Target, a cyanobacterial Rpn family recombination-promoting nuclease/putative transposase (possibly a single domain): MYDSTCKFIAANFKRDVATWLLGKPMELTELKPSELSLEPIRADSLIFLESEDLVLHIEFQTDPDEDIPFRMLDYRLRVHRRYPDKEMHQVVIYLRPNRSSLVYQNVFELSGTRHEFRIIRMWEMPYEPLLEAPGLLPFAVLSLESDREMVLEK

Starting design, a 65-residue minibinder: MSKKEKLSRLASRILYSLKEYFNIPDDEFEELQKEHKKAMEESEDIYEDAFLLLLEAMEKFPARQ

Backbone model:
């Protein structure tokens, strides 16, 4: 539900998303998974955005998924194979509160291999910065829950 | 102010921002305002309903040039 529709925002408000996730406005274009020789595994929750210098990989997740760390490594390798000179920034965005330890897992490990990626849990975000760009406005609603949880912990 | 009241104010601010950034006809905007009020009165998950309402508006209407 949320994850496929959040992909719409990322694809249509790329400059706003770049400002949010990369810290500066950038002109990005959508990179289709087929350009990476990817078969569609779970195409409805992921988006690749690119510039000359980088690839931004975003996974929107409503529910935790045990396979996310493996997929983040898999896509990292596929992007490197296709674009060896580009930086890659990878972010998993969890859209609603969940107590599973999986929403905190930011690494894939095998013997001899370790891959880290970034996680955003929307319920931990302050909403005020999300009000500064039109593409981010719906996310501000999701982040309002963080104020409720913080108040209760006191 | 209650959490419900804070959300209602935030969603209203966001709806007016959407009208400024998108080509939302006045009659469609009035319908969005009515849908927002109804959701705030009837919804079991007011955060999810507010998010989906805003997203539906963004999908329907082109951004201003």
């Amino acid at each position: 539900m949320y994850d496929s529709t959040c992909k719409f925002i990322a694809a249509n408000f790329k400059r706003d998303v770049a400002t949010w996730l990369l810290g500066k406005p950038m002109e990005l274009t959508e990179l289709k998974p087929s350009e990476l020789s990817l078969e569609p595994i779970r195409a409805d929750s992921l988006i690749f955005l690119e510039s000359e210098d980088l690839v931004l990989h975003i996974e929107f997740q409503t529910d935790p998924d045990e396979d996310i760390p493996f997929r983040m490594l898999d896509y990292r390798l596929r992007v490197h194979r296709r674009y060896p000179d580009k930086e890659m920034h990878q972010v998993v965005i969890y859209l609603r509160p969940n107590r599973s330890s999986l929403v905190y897992q930011n690494v894939f490990e095998l013997s001899g291999t370790r891959h880290e990626f970034r996680i955003i849990r929307m319920w931990e975000m302050p909403y005020e910065p999300l009000l500064e760009a039109p593409g981010l406005l719906p996310f501000a609603v999701l982040s309002l829950e963080s104020d409720r949880e913080m108040v209760l912990e006191k | 102010m209650s959490k419900k009241e804070k959300l209602s104010r935030l969603a209203s601010r966001i709806l007016y921002s959407l009208k400024e950034y998108f080509n939302i006809p006045d009659d469609e905007f009035e319908e969005l305002q009515k849908e927002h009020k109804k959701a705030m009165e009837e919804s079991e998950d007011i955060y999810e309903d507010a998010f989906l309402l805003l997203l539906e508006a963004m999908e329907k209407f082109p951004a201003r040039q």

The site was mostly helical and hydrophobic, joining the target's N-terminal residues, Met1 to Phe13, with a stretch from Tyr127 to Glu153 and the loop residue Arg96. All structures and binding outcomes here are computational predictions, and none came from an assay.

Round 1 changed binder isoleucine 14 to tryptophan and leucine 52 to phenylalanine, in helices 1 and 3. The start had no reliable pose from which to read contacts. The pair weakened predicted affinity. The variant could not be placed confidently either, leaving the cause unknown.

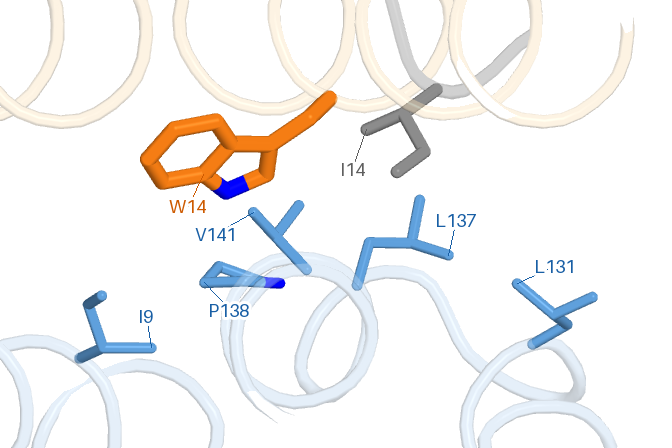
Isoleucine 14 to tryptophan, with the old side chain gray, the new one orange, and target residues including Leu131, Leu137 and Val141 blue. Throughout, dashed lines are the polar contacts of just the one model drawn; the discussion ignores those that don't recur across predictions.

Round 2, again from the unplaced start, changed glutamate 48 to lysine in helix 3. The predicted effect on binding was positive, and the replacement was kept. A pose emerged, with Lys48 against target Tyr2 and making a backbone hydrogen bond to it. Easing repulsion within an acidic stretch of the binder may have helped.

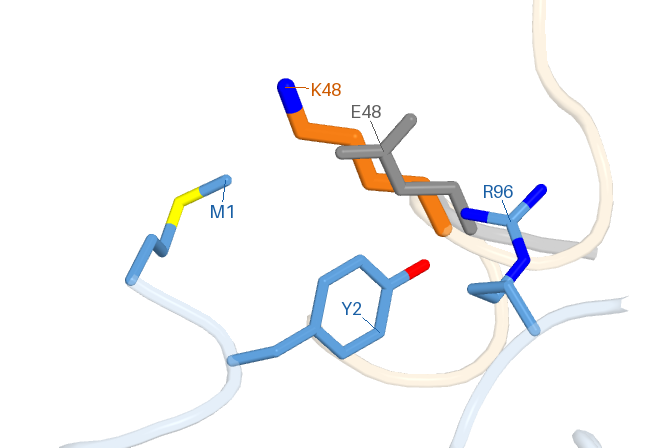
Glutamate 48 to lysine, with target Met1, Tyr2 and Arg96.

Round 3 changed isoleucine 14 to leucine and glutamate 59 to tryptophan. Ile14 had nestled among target Leu131, Leu137, Ala140 and Val141, while Glu59 in helix 3 touched target Phe8. The main finding was a much weaker modelled interaction. No dependable pose remained; altered branching or added bulk could have spoiled the fit.

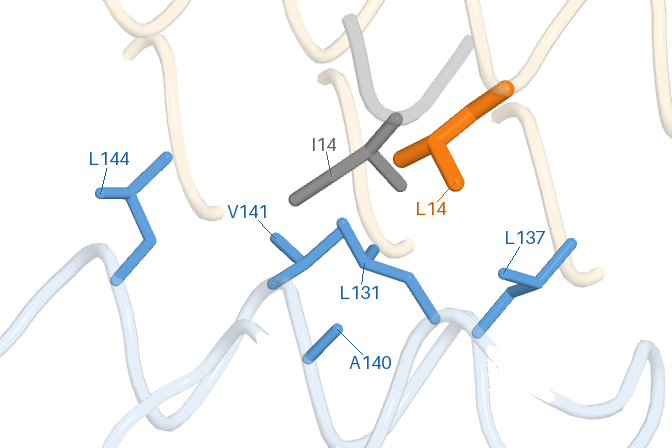
Isoleucine 14 to leucine, with target Leu131, Leu137, Ala140 and Val141.

Round 4 changed alanine 50 to glutamine and leucine 55 to valine, both in helix 3. Ala50 had touched target Val141, and Leu55 target Thr5, Phe8 and Ile9. This binder far outperformed the best design so far in predicted binding, and both replacements were kept. Gln50 still met Val141, Val55 exchanged Ile9 for Pro138, and binder Phe51 reached target Phe139. The smaller valine may have let the helix settle better, but neither replacement was tested alone.

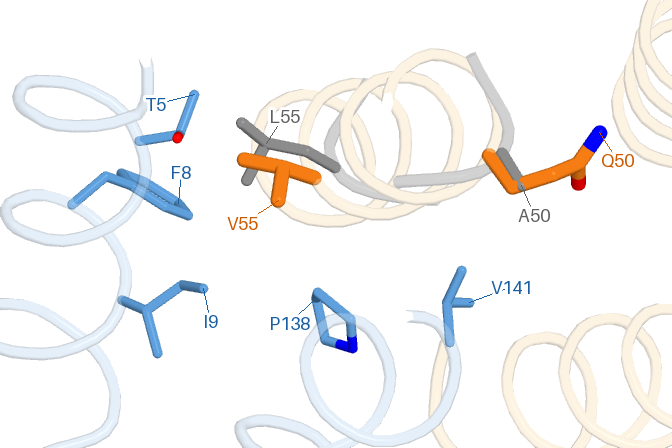
Leucine 55 to valine and alanine 50 to glutamine, with target Thr5, Phe8, Pro138 and Val141.

Round 5 changed tyrosine 47 to glutamine in helix 3, where the ring had rested on target Leu144 and Glu145. Predicted affinity fell sharply. Gln47 hydrogen-bonded to the backbone of target Val141 and Leu142 but left Leu144, and binder Asp45 lost its salt bridge to target Arg96. The new bonds apparently could not repay those losses.

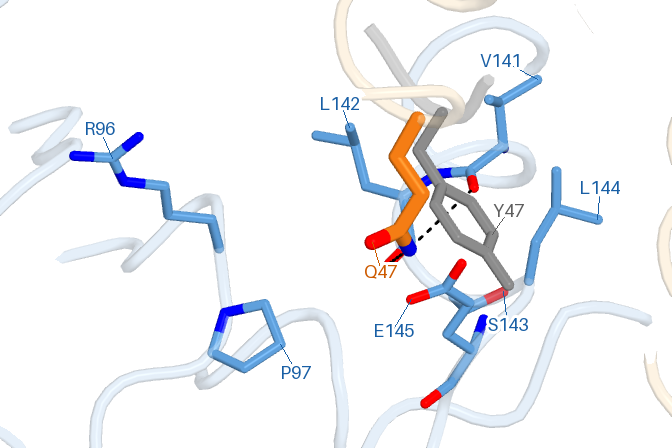
Tyrosine 47 to glutamine, with target Val141, Leu142, Leu144 and Glu145.

Round 6 changed tyrosine 21 to methionine in helix 1. The tyrosine had hydrogen-bonded to the backbone of target Leu131 and Glu132 and lain against Ala133 and Pro134. The computed effect on binding was strongly negative. Met21 packed in the same area without those bonds, suggesting that nonpolar contact could not replace a ring bearing a hydroxyl.

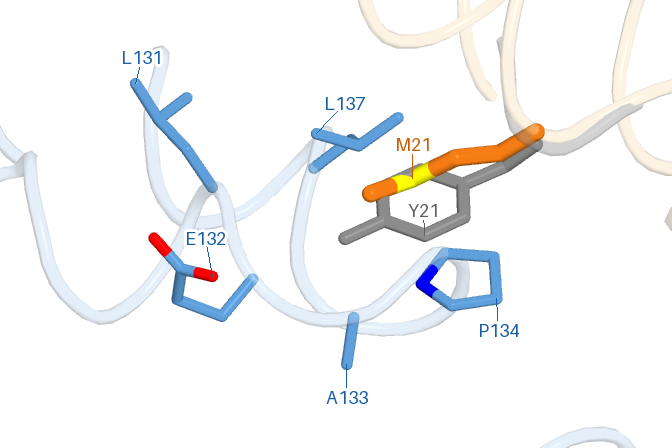
Tyrosine 21 to methionine, with target Leu131, Glu132, Ala133 and Pro134.

Round 7 changed aspartate 45 to glutamate and methionine 58 to tyrosine. Asp45, in a loop, had paired with target Arg96; Met58, in helix 3, had touched target Phe13, Gly135 and Pro138. The upshot was a weaker predicted interaction. Tyr58 gained a hydrogen bond to the backbone of target Pro134, but Glu45 only grazed Arg96. The longer acid may have been poorly placed for pairing, though either replacement could have been responsible.

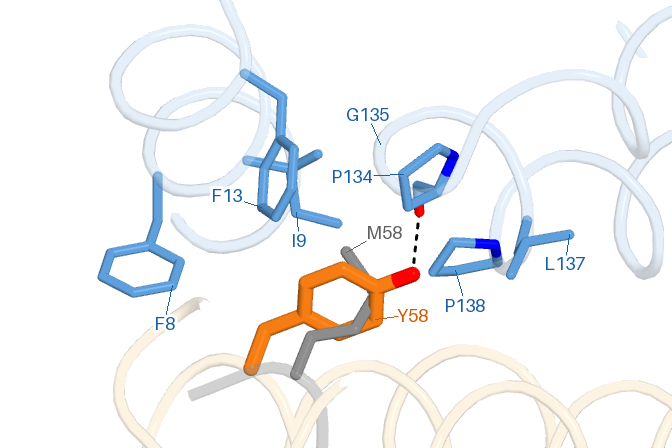
Methionine 58 to tyrosine, with target Phe13, Pro134 and Pro138.

Round 8 changed leucine 18 to valine, at a helix 1 contact with target Leu137. This variant fell far short of the best design so far in modelled binding. Val18 hardly reached Leu137, and binder Ile14 and Ser17 also lost contacts, so the shorter side chain probably loosened this face of the helix.

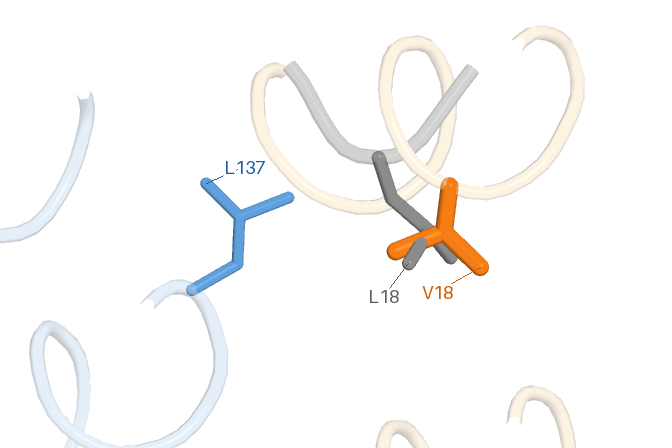
Leucine 18 to valine, with target Leu137.

Round 9 changed arginine 13 to aspartate in helix 1, where the arginine had hydrogen-bonded to target Tyr127. Predicted affinity stayed about as it was. Asp13 scarcely met Tyr127, suggesting that the bond contributed little.

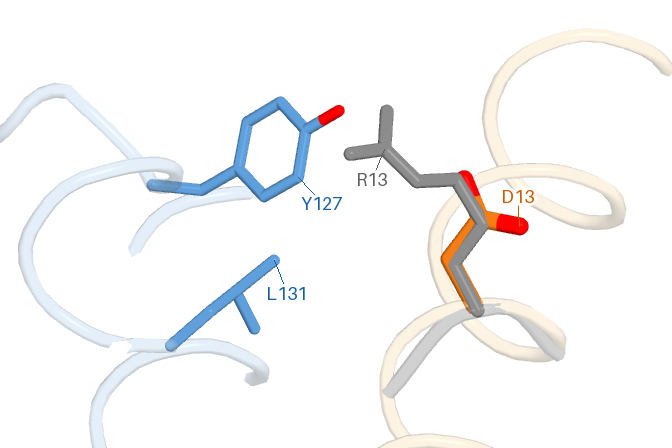
Arginine 13 to aspartate, with target Tyr127 and Leu131.

Round 10 changed the same partner of target Tyr127, arginine 13, to lysine. The expected effect on binding was neutral. Lys13 leaned on target Leu131 instead. With either charge tolerated, electrostatics seemed unimportant here.

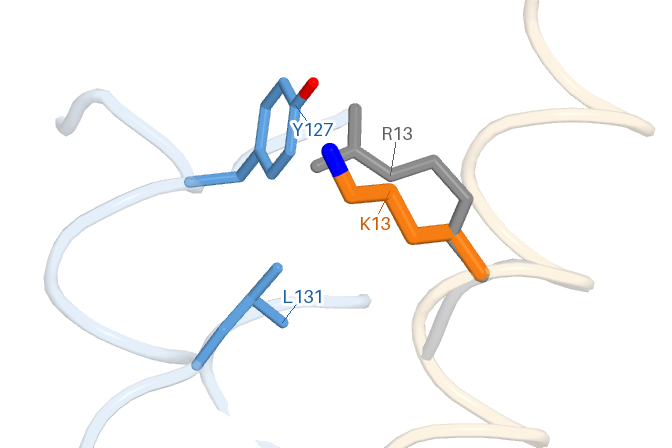
Arginine 13 to lysine, with target Tyr127 and Leu131.

Round 11 changed alanine 11 to tyrosine in helix 1, where the methyl group had just brushed target Leu144. The point to retain was an essentially unchanged predicted interaction. Tyr11 covered target Val141 and Leu144, but binder Ile14 lost target Leu137, perhaps cancelling the gain.

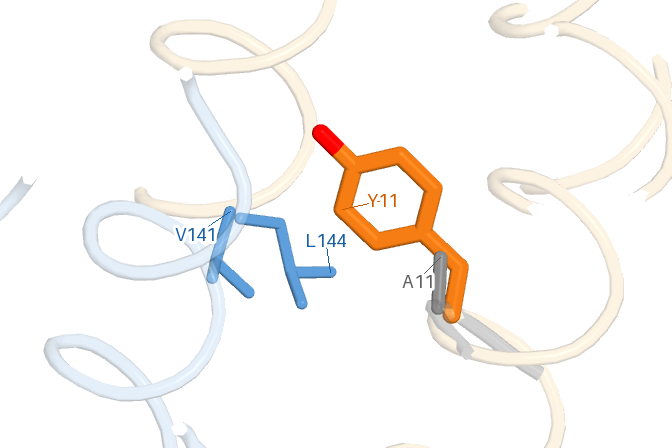
Alanine 11 to tyrosine, with target Val141 and Leu144.

Round 12 changed leucine 10 to isoleucine and lysine 48 to isoleucine. Leu10 in helix 1 had contacted target Tyr127 and Leu144, and Lys48 target Tyr2. The resulting binder underperformed the best design so far in computed binding. Both positions kept their partners, and Ile48 added target Leu95 and Arg96. However, binder Tyr21 lost its bond to target Leu131, hinting at an unfavorable shift that could not be assigned to either replacement.

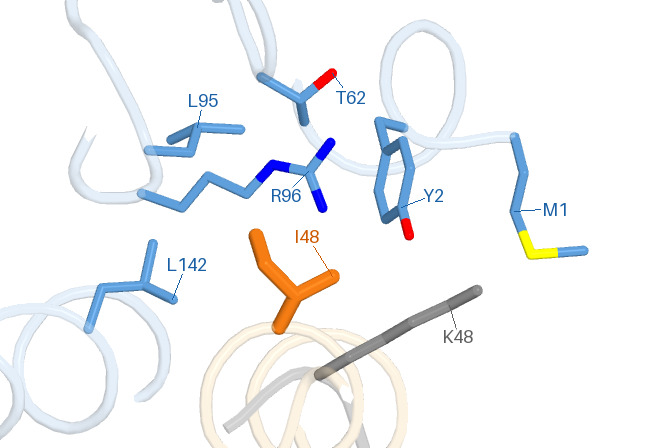
Lysine 48 to isoleucine, with target Tyr2, Leu95 and Arg96.

Round 13 changed lysine 3 to tyrosine, early in helix 1, where the lysine had hydrogen-bonded to the backbone of target Glu149. This left predicted affinity about the same. Tyr3 rested against Glu149 without the bond, which was probably too peripheral to matter much.

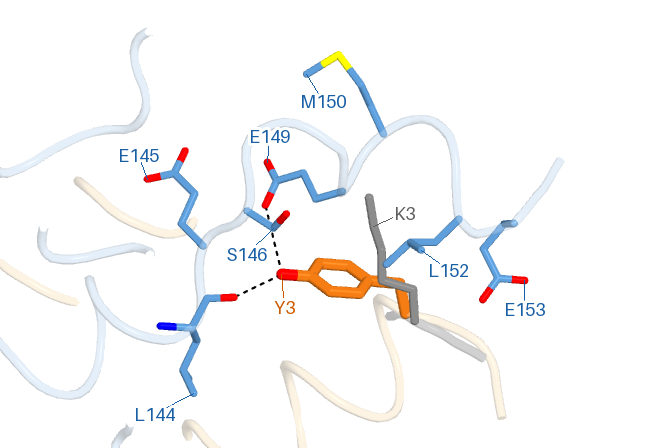
Lysine 3 to tyrosine, with target Ser146, Glu149 and Glu153.

Round 14 changed aspartate 45 to asparagine, at the salt bridge with target Arg96. The modelled effect on binding was negative. Asn45 lost the bridge and merely skimmed target Tyr2. Since asparagine is similar in size, the missing charge was the likely cause.

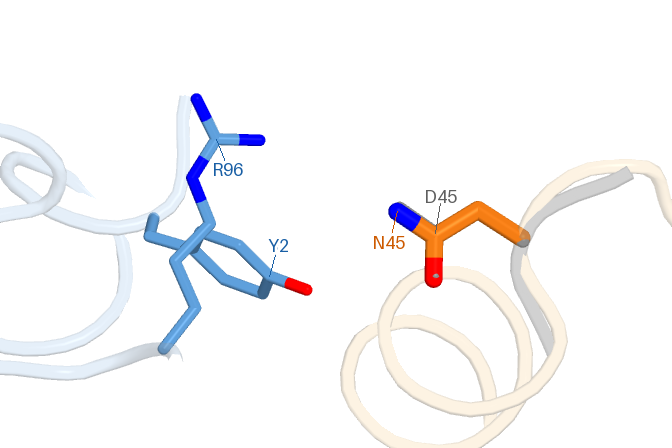
Aspartate 45 to asparagine, with target Tyr2 and Arg96.

Round 15 changed tyrosine 47 to phenylalanine and methionine 58 to leucine. Tyr47 had met target Leu144 and Glu145, and Met58 target Phe13, Gly135 and Pro138. Together they left the predicted interaction much as before. Phe47 kept both partners and Leu58 lost only Gly135. Set beside round 5, this suggested that position 47 needed its ring more than its hydroxyl.

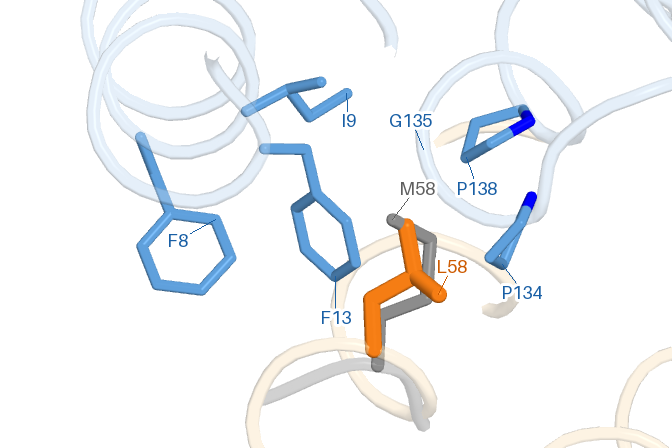
Methionine 58 to leucine, with target Phe13, Gly135 and Pro138.

Round 16 changed phenylalanine 51 to methionine in helix 3, where the ring had sat among target Tyr2, Pro138, Phe139 and Leu142. This binder roughly matched the best design so far in predicted binding. Met51 held those partners and added Thr5, so a flexible hydrophobic chain appeared sufficient.

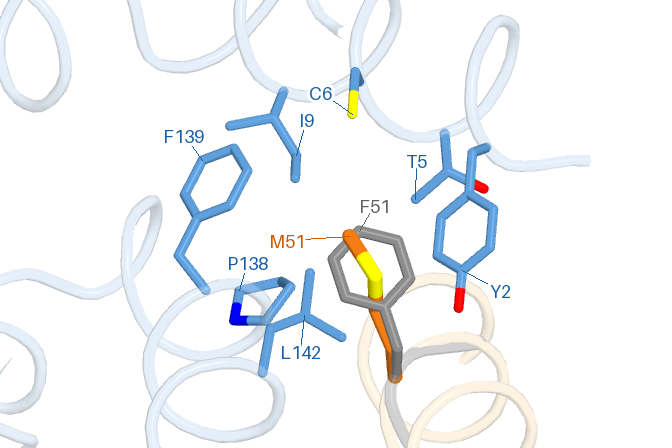
Phenylalanine 51 to methionine, with target Tyr2, Pro138, Phe139 and Leu142.

Round 17 changed leucine 54 to lysine, at a helix 3 contact with target Pro138. Computed affinity dropped steeply. The binder could no longer be placed with confidence, plausibly because burying a charge against this nonpolar surface was too costly.

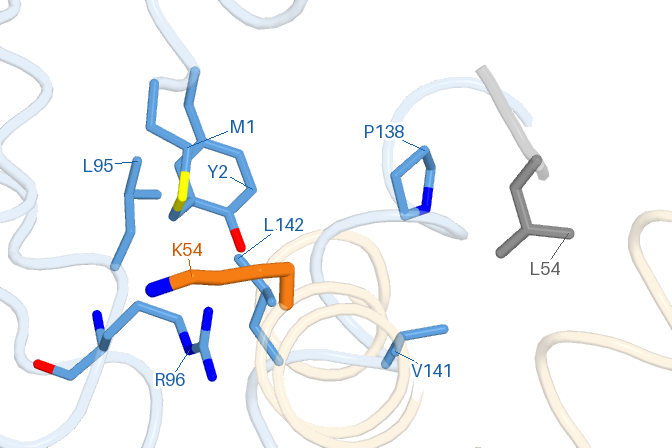
Leucine 54 to lysine, laid onto the earlier design's pose, with target Pro138, Val141 and Leu142.

Round 18 changed tyrosine 21 to phenylalanine and phenylalanine 22 to tryptophan. Tyr21 had bonded to the backbone of target Leu131 and Glu132, while Phe22, in the following loop, touched target Phe13 and Pro134. The predicted effect on binding was strongly negative. Trp22 kept its partners, but Phe21 retained only Pro134, and binder Ile14 and Leu18 lost contacts. The missing hydroxyl would fit round 6, although tryptophan's bulk may also have contributed.

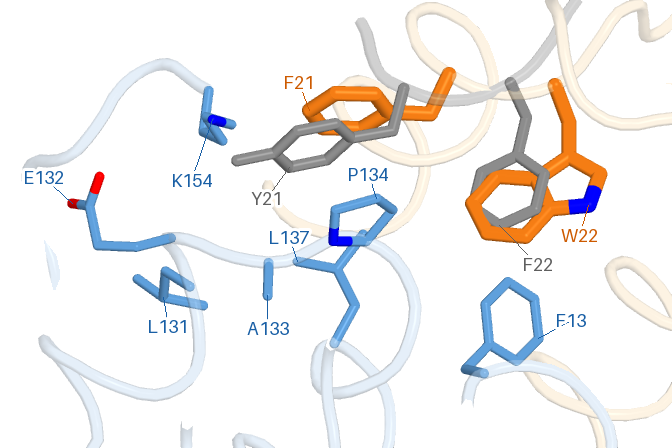
Tyrosine 21 to phenylalanine and phenylalanine 22 to tryptophan, with target Phe13, Leu131, Glu132 and Pro134.

Round 19, still building on the round 4 design, changed alanine 11 to phenylalanine and alanine 39 to isoleucine. Ala11 had grazed target Leu144; Ala39 in helix 2 had no lasting target contact. The result was a stronger predicted interaction, and both were kept. Phe11 covered target Val141 and Leu144 while, unlike in round 11, binder Ile14 held on to target Leu137. Ile39 stayed off the interface but might have steadied the fold, so the credit could not be divided.

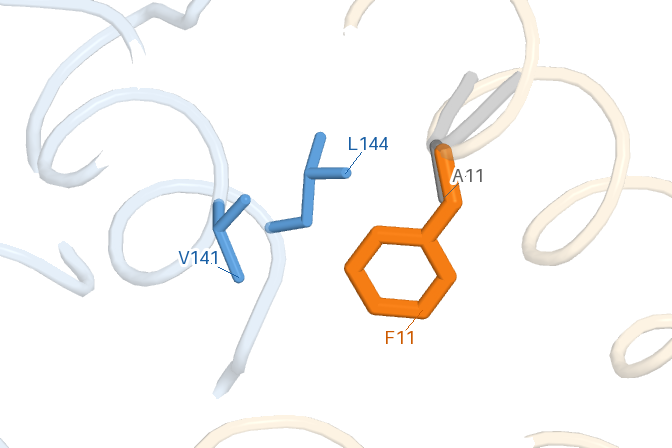
Alanine 11 to phenylalanine, with target Val141 and Leu144.

The round 19 design was the best overall, carrying Phe11, Ile39, Lys48, Gln50 and Val55. Its interface was confidently modelled, and its predicted binding was far better than the start's.

Final sequence: MSKKEKLSRLFSRILYSLKEYFNIPDDEFEELQKEHKKIMEESEDIYKDQFLLLVEAMEKFPARQ

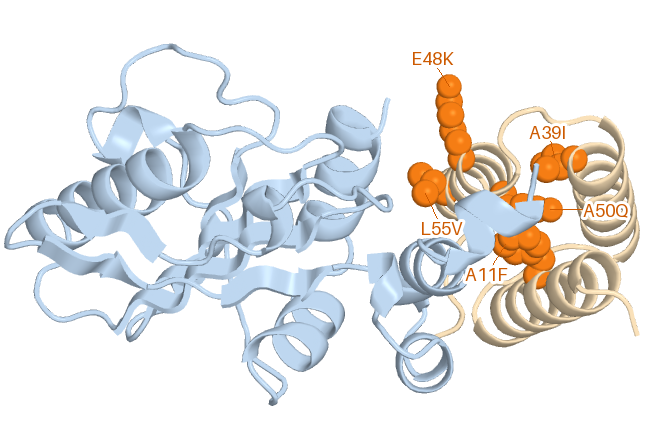
The whole final complex, with the target pale blue, the binder pale orange, and side chains that differ from the start as orange spheres.

For this target, the predictions favored two binder helices presenting a closely fitted hydrophobic face. In helix 1, that meant Ile14 and a full-length Leu18 around target Leu137, possibly helped by Phe11. In helix 3, it meant an aromatic ring at 47, phenylalanine or methionine at 51, Leu54 against target Pro138, and methionine or leucine at 58, with Gln50 and Val55 favored as a pair.

The favored polar residues were binder Tyr21, bonding to the target backbone, Asp45, pairing with target Arg96, and lysine rather than glutamate at 48. Binder positions 3 and 13 tolerated the replacements tried. The predictions argued against putting a charge at 54, shortening 18, removing the ring at 47 or the hydroxyl at 21, and neutralizing 45. They also suggested caution at 14, though both unfavorable replacements there came with a second change.